# Designing a nanobody against a DUF1570 domain

The target is a DUF1570 domain-containing protein from Blastopirellula.

Target sequence: MTSGLILRFGLLAAFGATAGCALWNRTAPPPQSALVMPTIAAGNLIILADFPLPDDDAVRKDVESLRADLANNLQVPIEDVPIQVHLYQDADVYRQVVAQRFPQLTGRRAVFVNDASGAHVYAHWSDQVSTDLRHELTHAYLNANIGRLPLWLDEGLAEYFEVPPQPGRINPEHLPTLNGALQNGGWRPNLDRLATIDRPEAMTQLDYAESWLWIHYLMSGQQRGVITAKLAAESRQELVDPITLQIRHGNADAELAATQYLVAISRR

Starting nanobody, numbered sequentially along the chain: EVKLVESGGGLVQPGGSLRLSCAASGSVSSLIAMGWYRQTPGKQRDLVADILPDGNTIYGDSVKGRFTISRDNTKNTVYLQMNSLKPEDTAVYYCYGLTLTGEDYWGQGTQVTVSS

The two are predicted to dock like this:
Amino acid sequence: MTSGLILRFGLLAAFGATAGCALWNRTAPPPQSALVMPTIAAGNLIILADFPLPDDDAVRKDVESLRADLANNLQVPIEDVPIQVHLYQDADVYRQVVAQRFPQLTGRRAVFVNDASGAHVYAHWSDQVSTDLRHELTHAYLNANIGRLPLWLDEGLAEYFEVPPQPGRINPEHLPTLNGALQNGGWRPNLDRLATIDRPEAMTQLDYAESWLWIHYLMSGQQRGVITAKLAAESRQELVDPITLQIRHGNADAELAATQYLVAISRR
Amino acid sequence: EVKLVESGGGLVQPGGSLRLSCAASGSVSSLIAMGWYRQTPGKQRDLVADILPDGNTIYGDSVKGRFTISRDNTKNTVYLQMNSLKPEDTAVYYCYGLTLTGEDYWGQGTQVTVSS
């Protein structure tokens, strides 16, 4: 009865990509009653837009394909849970809504919130909206179907699935970030350090990129069973060892393996 | 310095099989991946298969399910088992080695021809 009040914030790697001139856009708060415009449904997911969507069918198909993508790759059922997606045409309106309702999330391209009123995603309509929705809906579906995950695992999965299924499935922001850090000589993958980060505001852009690398490494090889077994156990609320121990059990030199993997995929 | 020597190429009929070998010598401990690329005239080299030190393998899409890369660490040798060969697999196959710093080493190449 008491666990329904746990507010979960799926923190957003997409935030760091947009540094724009946020200080000039303080003109008009959105009226809350004017934002109620139910437009389309994708099962139990409802999209509420403050403008007529230009292609309802494409947005709906993108959302439905993500559920299949998650279920197929993670090998756990991903149930069609109620989610409200709030889309804003004007970026200034979006920013004002987030600043008023979730001031700790200001500056993010999209946000996921799970509170007493349910699961909500907020995003502005942009060239990046498909990526942003896939990222936040990944948090929403993992939260609803699996539950609590270590921060790096939760964010790494969101960074992985924001890229649609395609050969290689490279995240175009993260691979260059990782290659630059590796070439500078001051960084290597370090899963134990990454796993100590328990607050989203403590994650750097490089921490998001490393989280993506670990998921990409594990999902594309023989070690994907470590992820799927962890998620299956969590979905059954089973007490299991930390996933970091399972990764090391499979390969004691996992950081070296992840580094070698990064160099190999960078050749592609 | 790493030296890579391929063997096992040749002529085979469609649907047939062939096994390539690549022996590495020299500073072999510097390698973080070994594998195979192939090239047809006038085209870029395409990845066929890689094997990493932890045994993880990466295949080009056109060969998945038909080709298998393996390694014998005692001989510093990688193998490419090619089954269900098609005329499209006709190419020069190059053994390839990659270091952690991104340096490439290439064998001389061995011709594989799939033709009736």
């Amino acid at each position: 009865m008491t666990s329904g009040l746990i507010l979960r914030f799926g923190l957003l790697a997409a935030f760091g990509a947009t540094a724009g001139c946020a200080l000039w856009n303080r003109t008009a708060p959105p009226p809350q009653s004017a934002l109620v415009m139910p437009t389309i449904a994708a099962g139990n997911l409802i999209i509420l837009a403050d403008f007529p969507l230009p292609d309802d069918d494409a947005v709906r198909k993108d959302v439905e394909s993500l559920r299949a993508d998650l279920a197929n790759n993670l090998q756990v059922p991903i149930e069609d849970v109620p989610i409200q997606v709030h889309l804003y045409q004007d970026a200034d309106v979006y920013r004002q809504v987030v600043a008023q309702r979730f001031p700790q999330l200001t500056g993010r391209r999209a946000v996921f919130v799970n509170d007493a009123s349910g699961a909500h995603v907020y995003a502005h309509w942009s060239d990046q909206v498909s990526t942003d929705l896939r990222h936040e809906l990944t948090h929403a579906y993992l939260n609803a179907n699996i539950g609590r995950l270590p921060l790096w695992l939760d964010e790494g999965l969101a960074e992985y699935f924001e890229v649609p299924p395609q050969p290689g499935r490279i995240n175009p922001e993260h691979l260059p970030t990782l290659n630059g850090a590796l070439q500078n000589g001051g960084w290597r993958p370090n899963l134990d350090r990454l796993a100590t980060i328990d607050r989203p505001e403590a994650m750097t852009q490089l921490d998001y990129a490393e989280s993506w690398l670990w998921i990409h490494y594990l999902m594309s090889g023989q070690q994907r069973g470590v992820i799927t077994a962890k998620l299956a156990a969590e979905s059954r609320q089973e007490l299991v060892d930390p996933i970091t121990l399972q990764i090391r059990h499979g390969n004691a030199d996992a950081e070296l393996a992840a580094t070698q993997y990064l160099v190999a995929i960078s050749r592609r | 310095e790493v030296k890579l020597v391929e063997s096992g190429g040749g002529l085979v009929q469609p649907g047939g099989s062939l096994r390539l070998s690549c022996a590495a010598s020299g500073s072999v401990s510097s390698l973080i991946a070994m594998g195979w690329y192939r090239q047809t005239p006038g085209k870029q080299r395409d990845l066929v298969a890689d094997i990493l030190p932890d045994g993880n393998t990466i295949y080009g899409d056109s060969v998945k399910g038909r080709f298998t890369i393996s390694r014998d660490n005692t001989k510093n040798t990688v193998y490419l088992q090619m089954n269900s060969l098609k005329p499209e697999d006709t190419a020069v196959y190059y053994c390839y080695g990659l270091t952690l710093t991104g340096e490439d080493y290439w064998g001389q190449g061995t011709q594989v021809t799939v033709s009736s």

All structures and binding effects here are model predictions, and experiments might show something different.

## CDR1 and CDR2 near the target's Gln260

Round 1 combines I32V and P53S, and this variant may well bind less tightly than the baseline, our starting design, according to the prediction. The binder's Ile32, in CDR1, rests against the target's Gln260 and Val263, while Pro53 in CDR2 also meets Gln260. Valine trims the side chain and serine frees the backbone, but the variant has no reliable pose to show which matters.

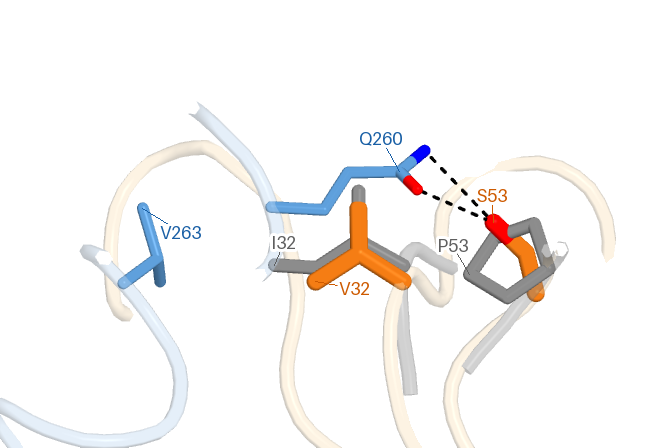
I32V and P53S near the target's Gln260 and Val263, with old side chains in gray, new ones in orange and target residues in blue. Only one of the repeated predictions is pictured each time, with dashes for its possible hydrogen bonds; only those that persist from model to model count as bonds in the text.

In round 2, L52R with I58V appears to compromise predicted binding. In CDR2, Leu52 lies against the target's Gln260 and Tyr261, and Ile58 against its Arg268. The new placement is uncertain, though a positive charge may suit this arginine-bearing surface poorly.

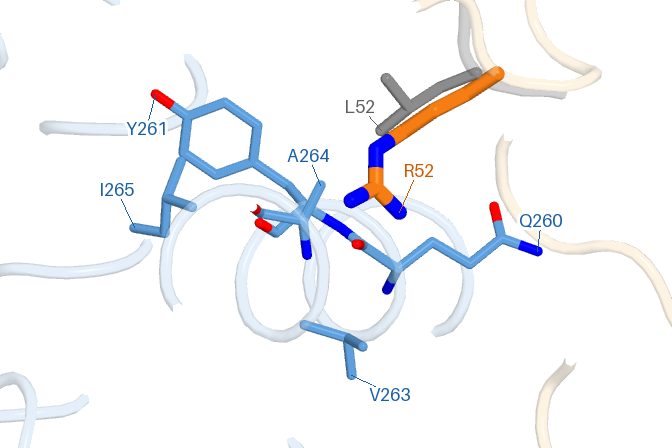
L52R, overlaid on the baseline pose, near the target's Gln260, Tyr261 and Ala264.

Carrying L52R, T99G and L100H, the modelled complex of round 3 appears less stable than the baseline. Leu52 is again replaced, along with CDR3 residues that only graze the target: Thr99 at Val263, and Leu100 at Thr259 and Val263. No dependable pose emerges. Arg52 is a recurring suspect, but it is never tested alone.

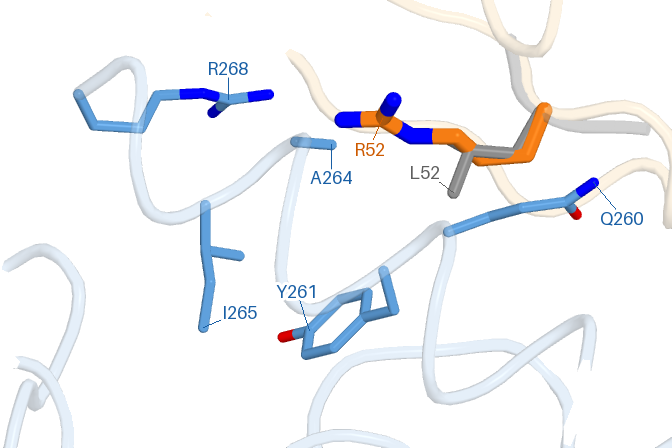
L52R, overlaid on the baseline pose, near the target's Gln260, Tyr261 and Arg268.

## CDR3 and the edge of CDR2

Round 4 brings Y96D, L98N and L100Y, and here the substitutions lower predicted binding. In CDR3, Leu98 sits against the target's Val263 and Arg267, Tyr96 brushes Arg267, and Leu100 makes only light contact. The variant cannot be placed reliably, but polar asparagine plausibly covers Val263 less well than leucine does.

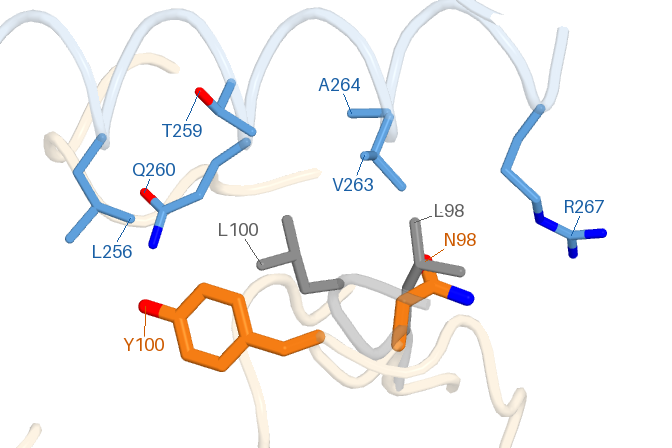
L98N and L100Y, overlaid on the baseline pose, near the target's Thr259, Val263 and Arg267.

With N56H and I58V in place in round 5, the binder is predicted to underperform the baseline. Its Asn56, in CDR2, skims the target's Tyr217, Ser220, Gly221, Gln222 and Tyr261. Histidine could crowd that edge, or the shorter valine could lose touch with Arg268. The pose is too uncertain to decide.

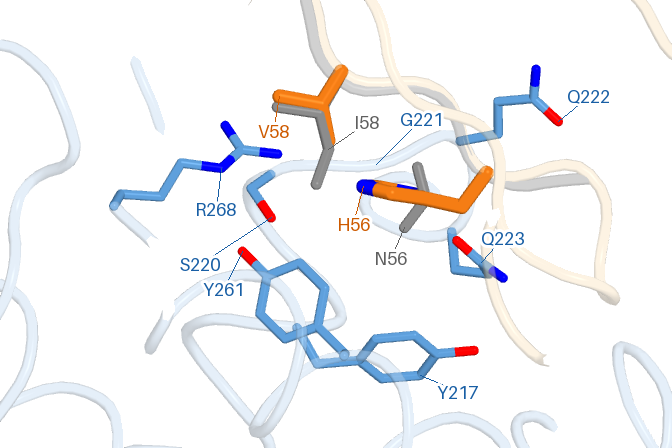
N56H and I58V, overlaid on the baseline pose, near the target's Tyr217, Gln222, Tyr261 and Arg268.

With P53I, G55A and I58V in round 6, the computed affinity falls. Besides changing the residues that meet the target's Gln260 and Arg268, this replaces the binder's Gly55, which lightly touches Gln222. Proline and glycine both shape turns, so CDR2 may be distorted, although no convincing pose confirms it.

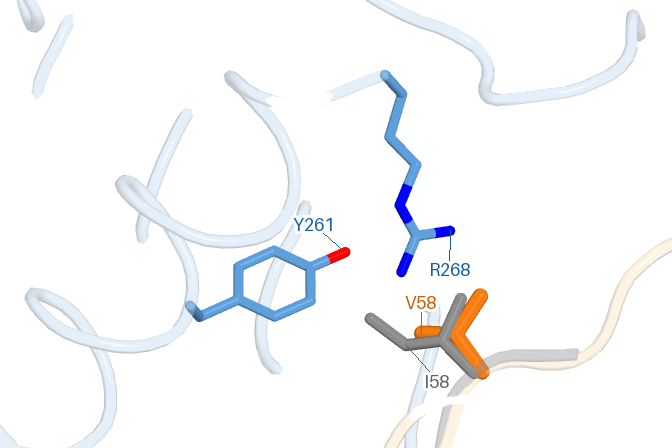
I58V, overlaid on the baseline pose, beside the target's Tyr261 and Arg268.

## The aspartates of CDR2 and the nearby leucines

Round 7 combines D50N, D54Y and L98W, a variant that may well bind less tightly than the baseline in the model. The binder's Asp50 forms a salt bridge with the target's Arg268, and Asp54 hydrogen-bonds to Tyr217 while resting on Ala257. Asparagine lacks the charge for that bridge, and the aromatic residues add bulk at 54 and 98. Without a settled pose, any of these could be responsible.

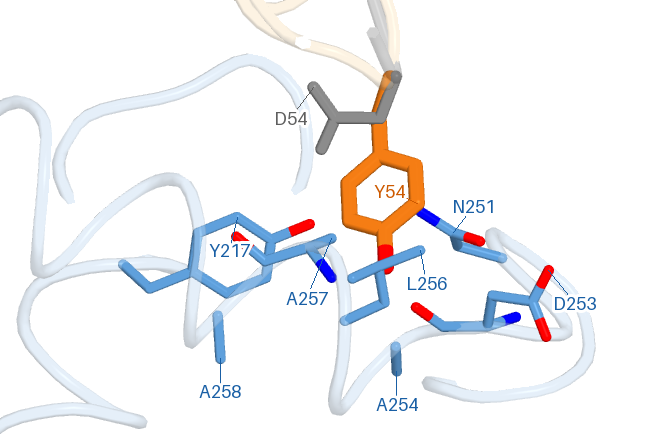
D54Y, overlaid on the baseline pose, near the target's Tyr217, Asn251 and Ala257.

In round 8, L52A with L98R appears to weaken modelled binding. The new contacts are unresolved. Alanine probably offers too little surface to the target's Tyr261, and Arg98 would put a positive charge where leucine lay against the target's Arg267.

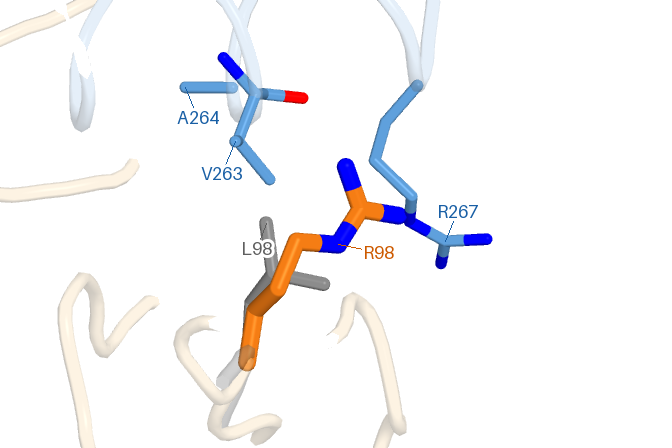
L98R, overlaid on the baseline pose, beside the target's Val263, Ala264 and Arg267.

Carrying D54K and L100N, the predicted complex of round 9 appears less stable than the baseline. Lysine cannot accept a hydrogen bond from the target's Tyr217 as aspartate can, and Asn100 brings a polar group toward Val263. Either could matter, since the pose is again unclear. The starting design remains the baseline.

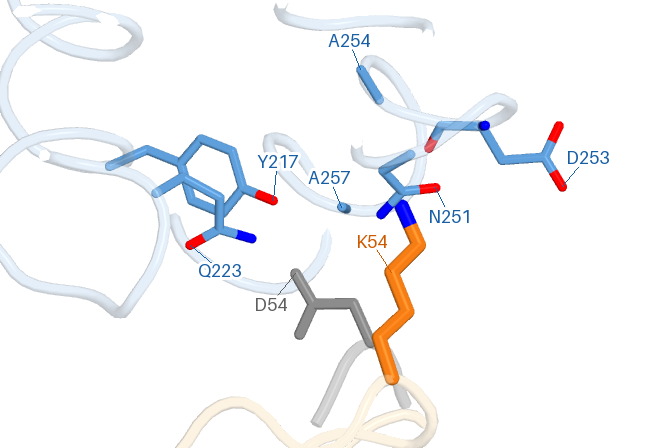
D54K, overlaid on the baseline pose, near the target's Tyr217, Asp253 and Ala257.

## Along the helix bearing Gln260 and Val263

Round 10 introduces P53Q and T99E, and here the pair raises predicted binding. Where Pro53 simply rested on the target's Gln260, Gln53 keeps that packing and adds a hydrogen bond. Glu99 only grazes Val263, as threonine did. The new bond is the visible explanation, but added negative charge may also suit the target's arginines. Both substitutions enter the baseline.

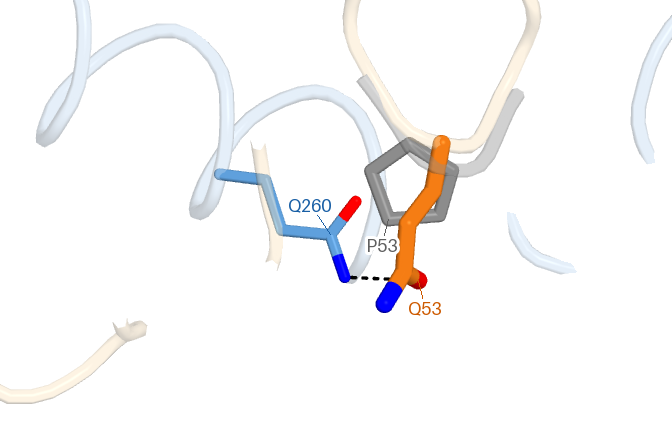
P53Q beside the target's Gln260.

With I32V, T57G and G102Y in place in round 11, the binder is predicted to fall far short of the new baseline. Ile32 lies on the target's Gln260 and Val263, Thr57 in CDR2 brushes Ser220, and Gly102 in CDR3 brushes Val263 and Arg267. No trustworthy pose results. Glycine could loosen CDR2, while tyrosine could crowd or reshape the CDR3 turn.

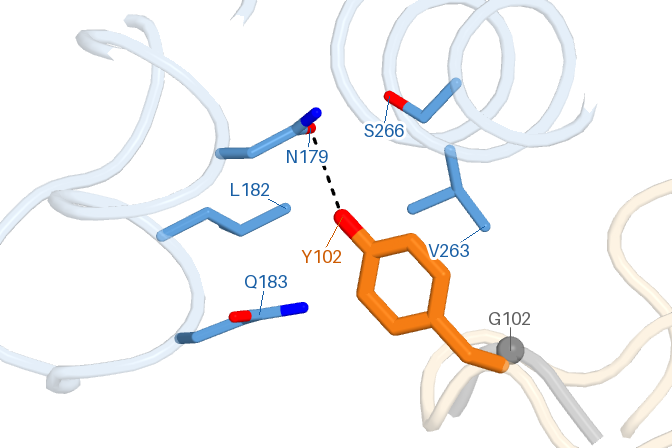
G102Y near the target's Leu182, Gln183 and Val263.

With I32R, L52Q and L100Y in round 12, the expected affinity falls sharply. In this baseline, Leu52 packs against the target's Tyr261 and Ala264, and both Leu100 and Ile32 against Gln260. The variant's placement is unresolved, but arginine and tyrosine may be too bulky around Gln260, and glutamine too polar for the Tyr261 patch.

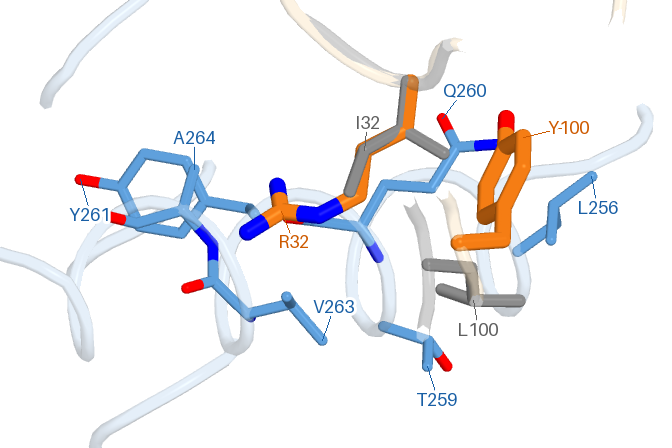
I32R and L100Y, overlaid on the baseline pose, near the target's Thr259, Gln260 and Val263.

Round 13 combines I32A, I58E and Y96P, a variant that may well bind more tightly than the baseline, by prediction. Ala32 still meets the target's Gln260 and Val263, so a large side chain seems unnecessary there. Glu58 keeps isoleucine's contact with Arg268, with no salt bridge seen, and gives up Tyr261. Pro96 has no persistent target contact, where tyrosine brushed Arg267.

Elsewhere, the binder's Leu100 gains the target's Thr259, while Leu98 leaves Val263 and Ala264, and Asp61 leaves Pro167. These shifts do not clearly explain the gain. All three substitutions carry forward.

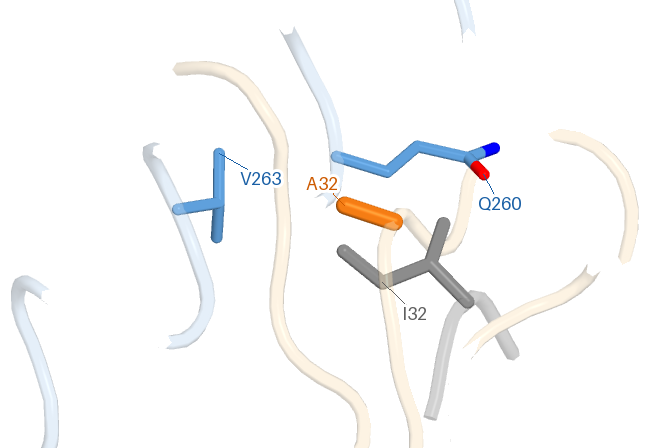
I32A beside the target's Gln260 and Val263.

## Position 100 and its surroundings

In round 14, E58Y with L100M appears to boost predicted binding. Tyr58 packs against the target's Arg268 as glutamate did, and an aromatic ring is a good partner for arginine. Leu100 lay on the target's Thr259 and Gln260, whereas Met100 reaches Leu256, Thr259 and Val263. Backbone hydrogen bonds also appear from the binder's Met100 and Gly102 to the target's Gln183. Flexible methionine may let CDR3 settle more closely, though the credit cannot be divided. This becomes the baseline.

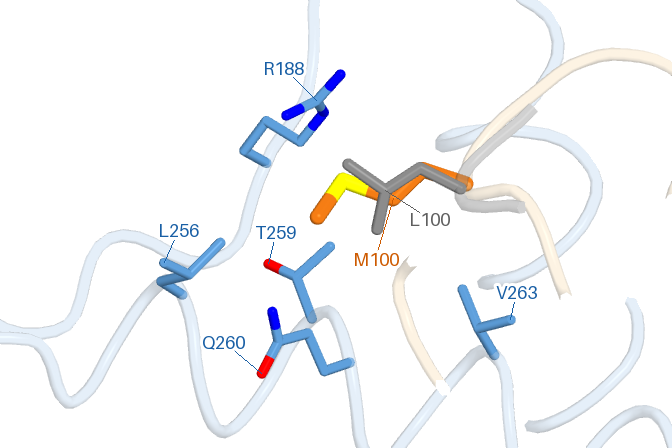
L100M near the target's Leu256, Thr259 and Val263.

Carrying A33W and M100T, the modelled complex of round 15 appears far less stable than the baseline, which is retained. The binder's Ala33, in CDR1, just touches the target's Ala264, and tryptophan may not fit there. Short, branched threonine probably cannot span Leu256 to Val263 as methionine does. With no reliable pose, both explanations remain inferences.

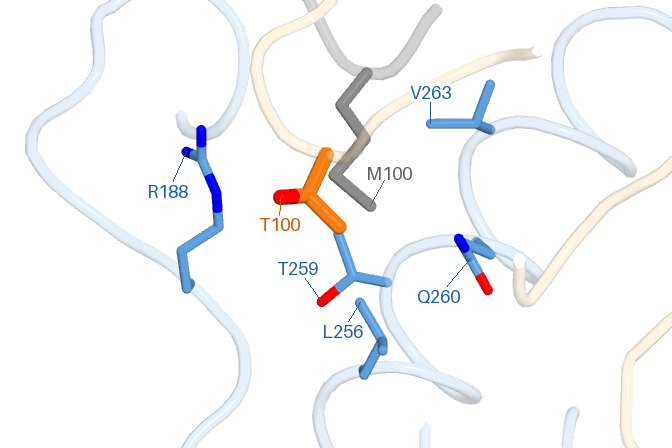
M100T near the target's Leu256, Thr259 and Val263.

## What this target wants from a binder

The best design is that of round 14, carrying I32A, P53Q, I58Y, Y96P, T99E and L100M. It is predicted to bind far better than the start, with moderate confidence in the interface.

Final sequence: EVKLVESGGGLVQPGGSLRLSCAASGSVSSLAAMGWYRQTPGKQRDLVADILQDGNTYYGDSVKGRFTISRDNTKNTVYLQMNSLKPEDTAVYYCPGLEMTGEDYWGQGTQVTVSS

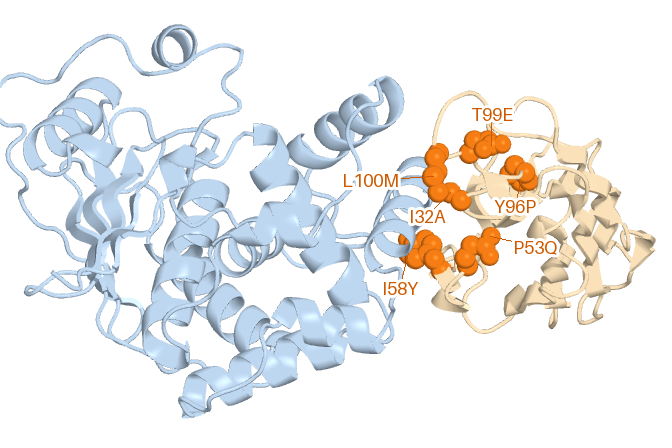
The whole final complex, with the target in pale blue, the binder in pale orange and side chains that differ from the start as orange spheres.

The predictions favor meeting the target's arginines with both negative charge and packing. Its Arg268 forms a salt bridge with the binder's Asp50 and lies against Leu47 and Tyr58. Its Arg267 forms a salt bridge with Asp104, lies against Leu98 and Tyr37, and makes hydrogen bonds involving backbone atoms with Tyr37 and Glu99.

Along the rest of that helix, the favored binder has a small residue at 32, leucine at 52 against the target's Tyr261, and glutamine at 53 against Gln260, although that hydrogen bond is absent from the final model. A long, flexible, nonpolar side chain at 100 covers the target's Leu256, Thr259 and Val263. At the edges, the binder's Asp54 bonds to Tyr217 and its CDR3 backbone to Gln183.

The predictions argue against replacing Asp50, Leu52, Asp54 or Leu98, especially with a positive charge. They also disfavor bulky residues at 32, 33 or 102, valine at 32 or 58, and polar or aromatic residues at 100. Every substitution was tested alongside others, so these preferences describe combinations more securely than single residues.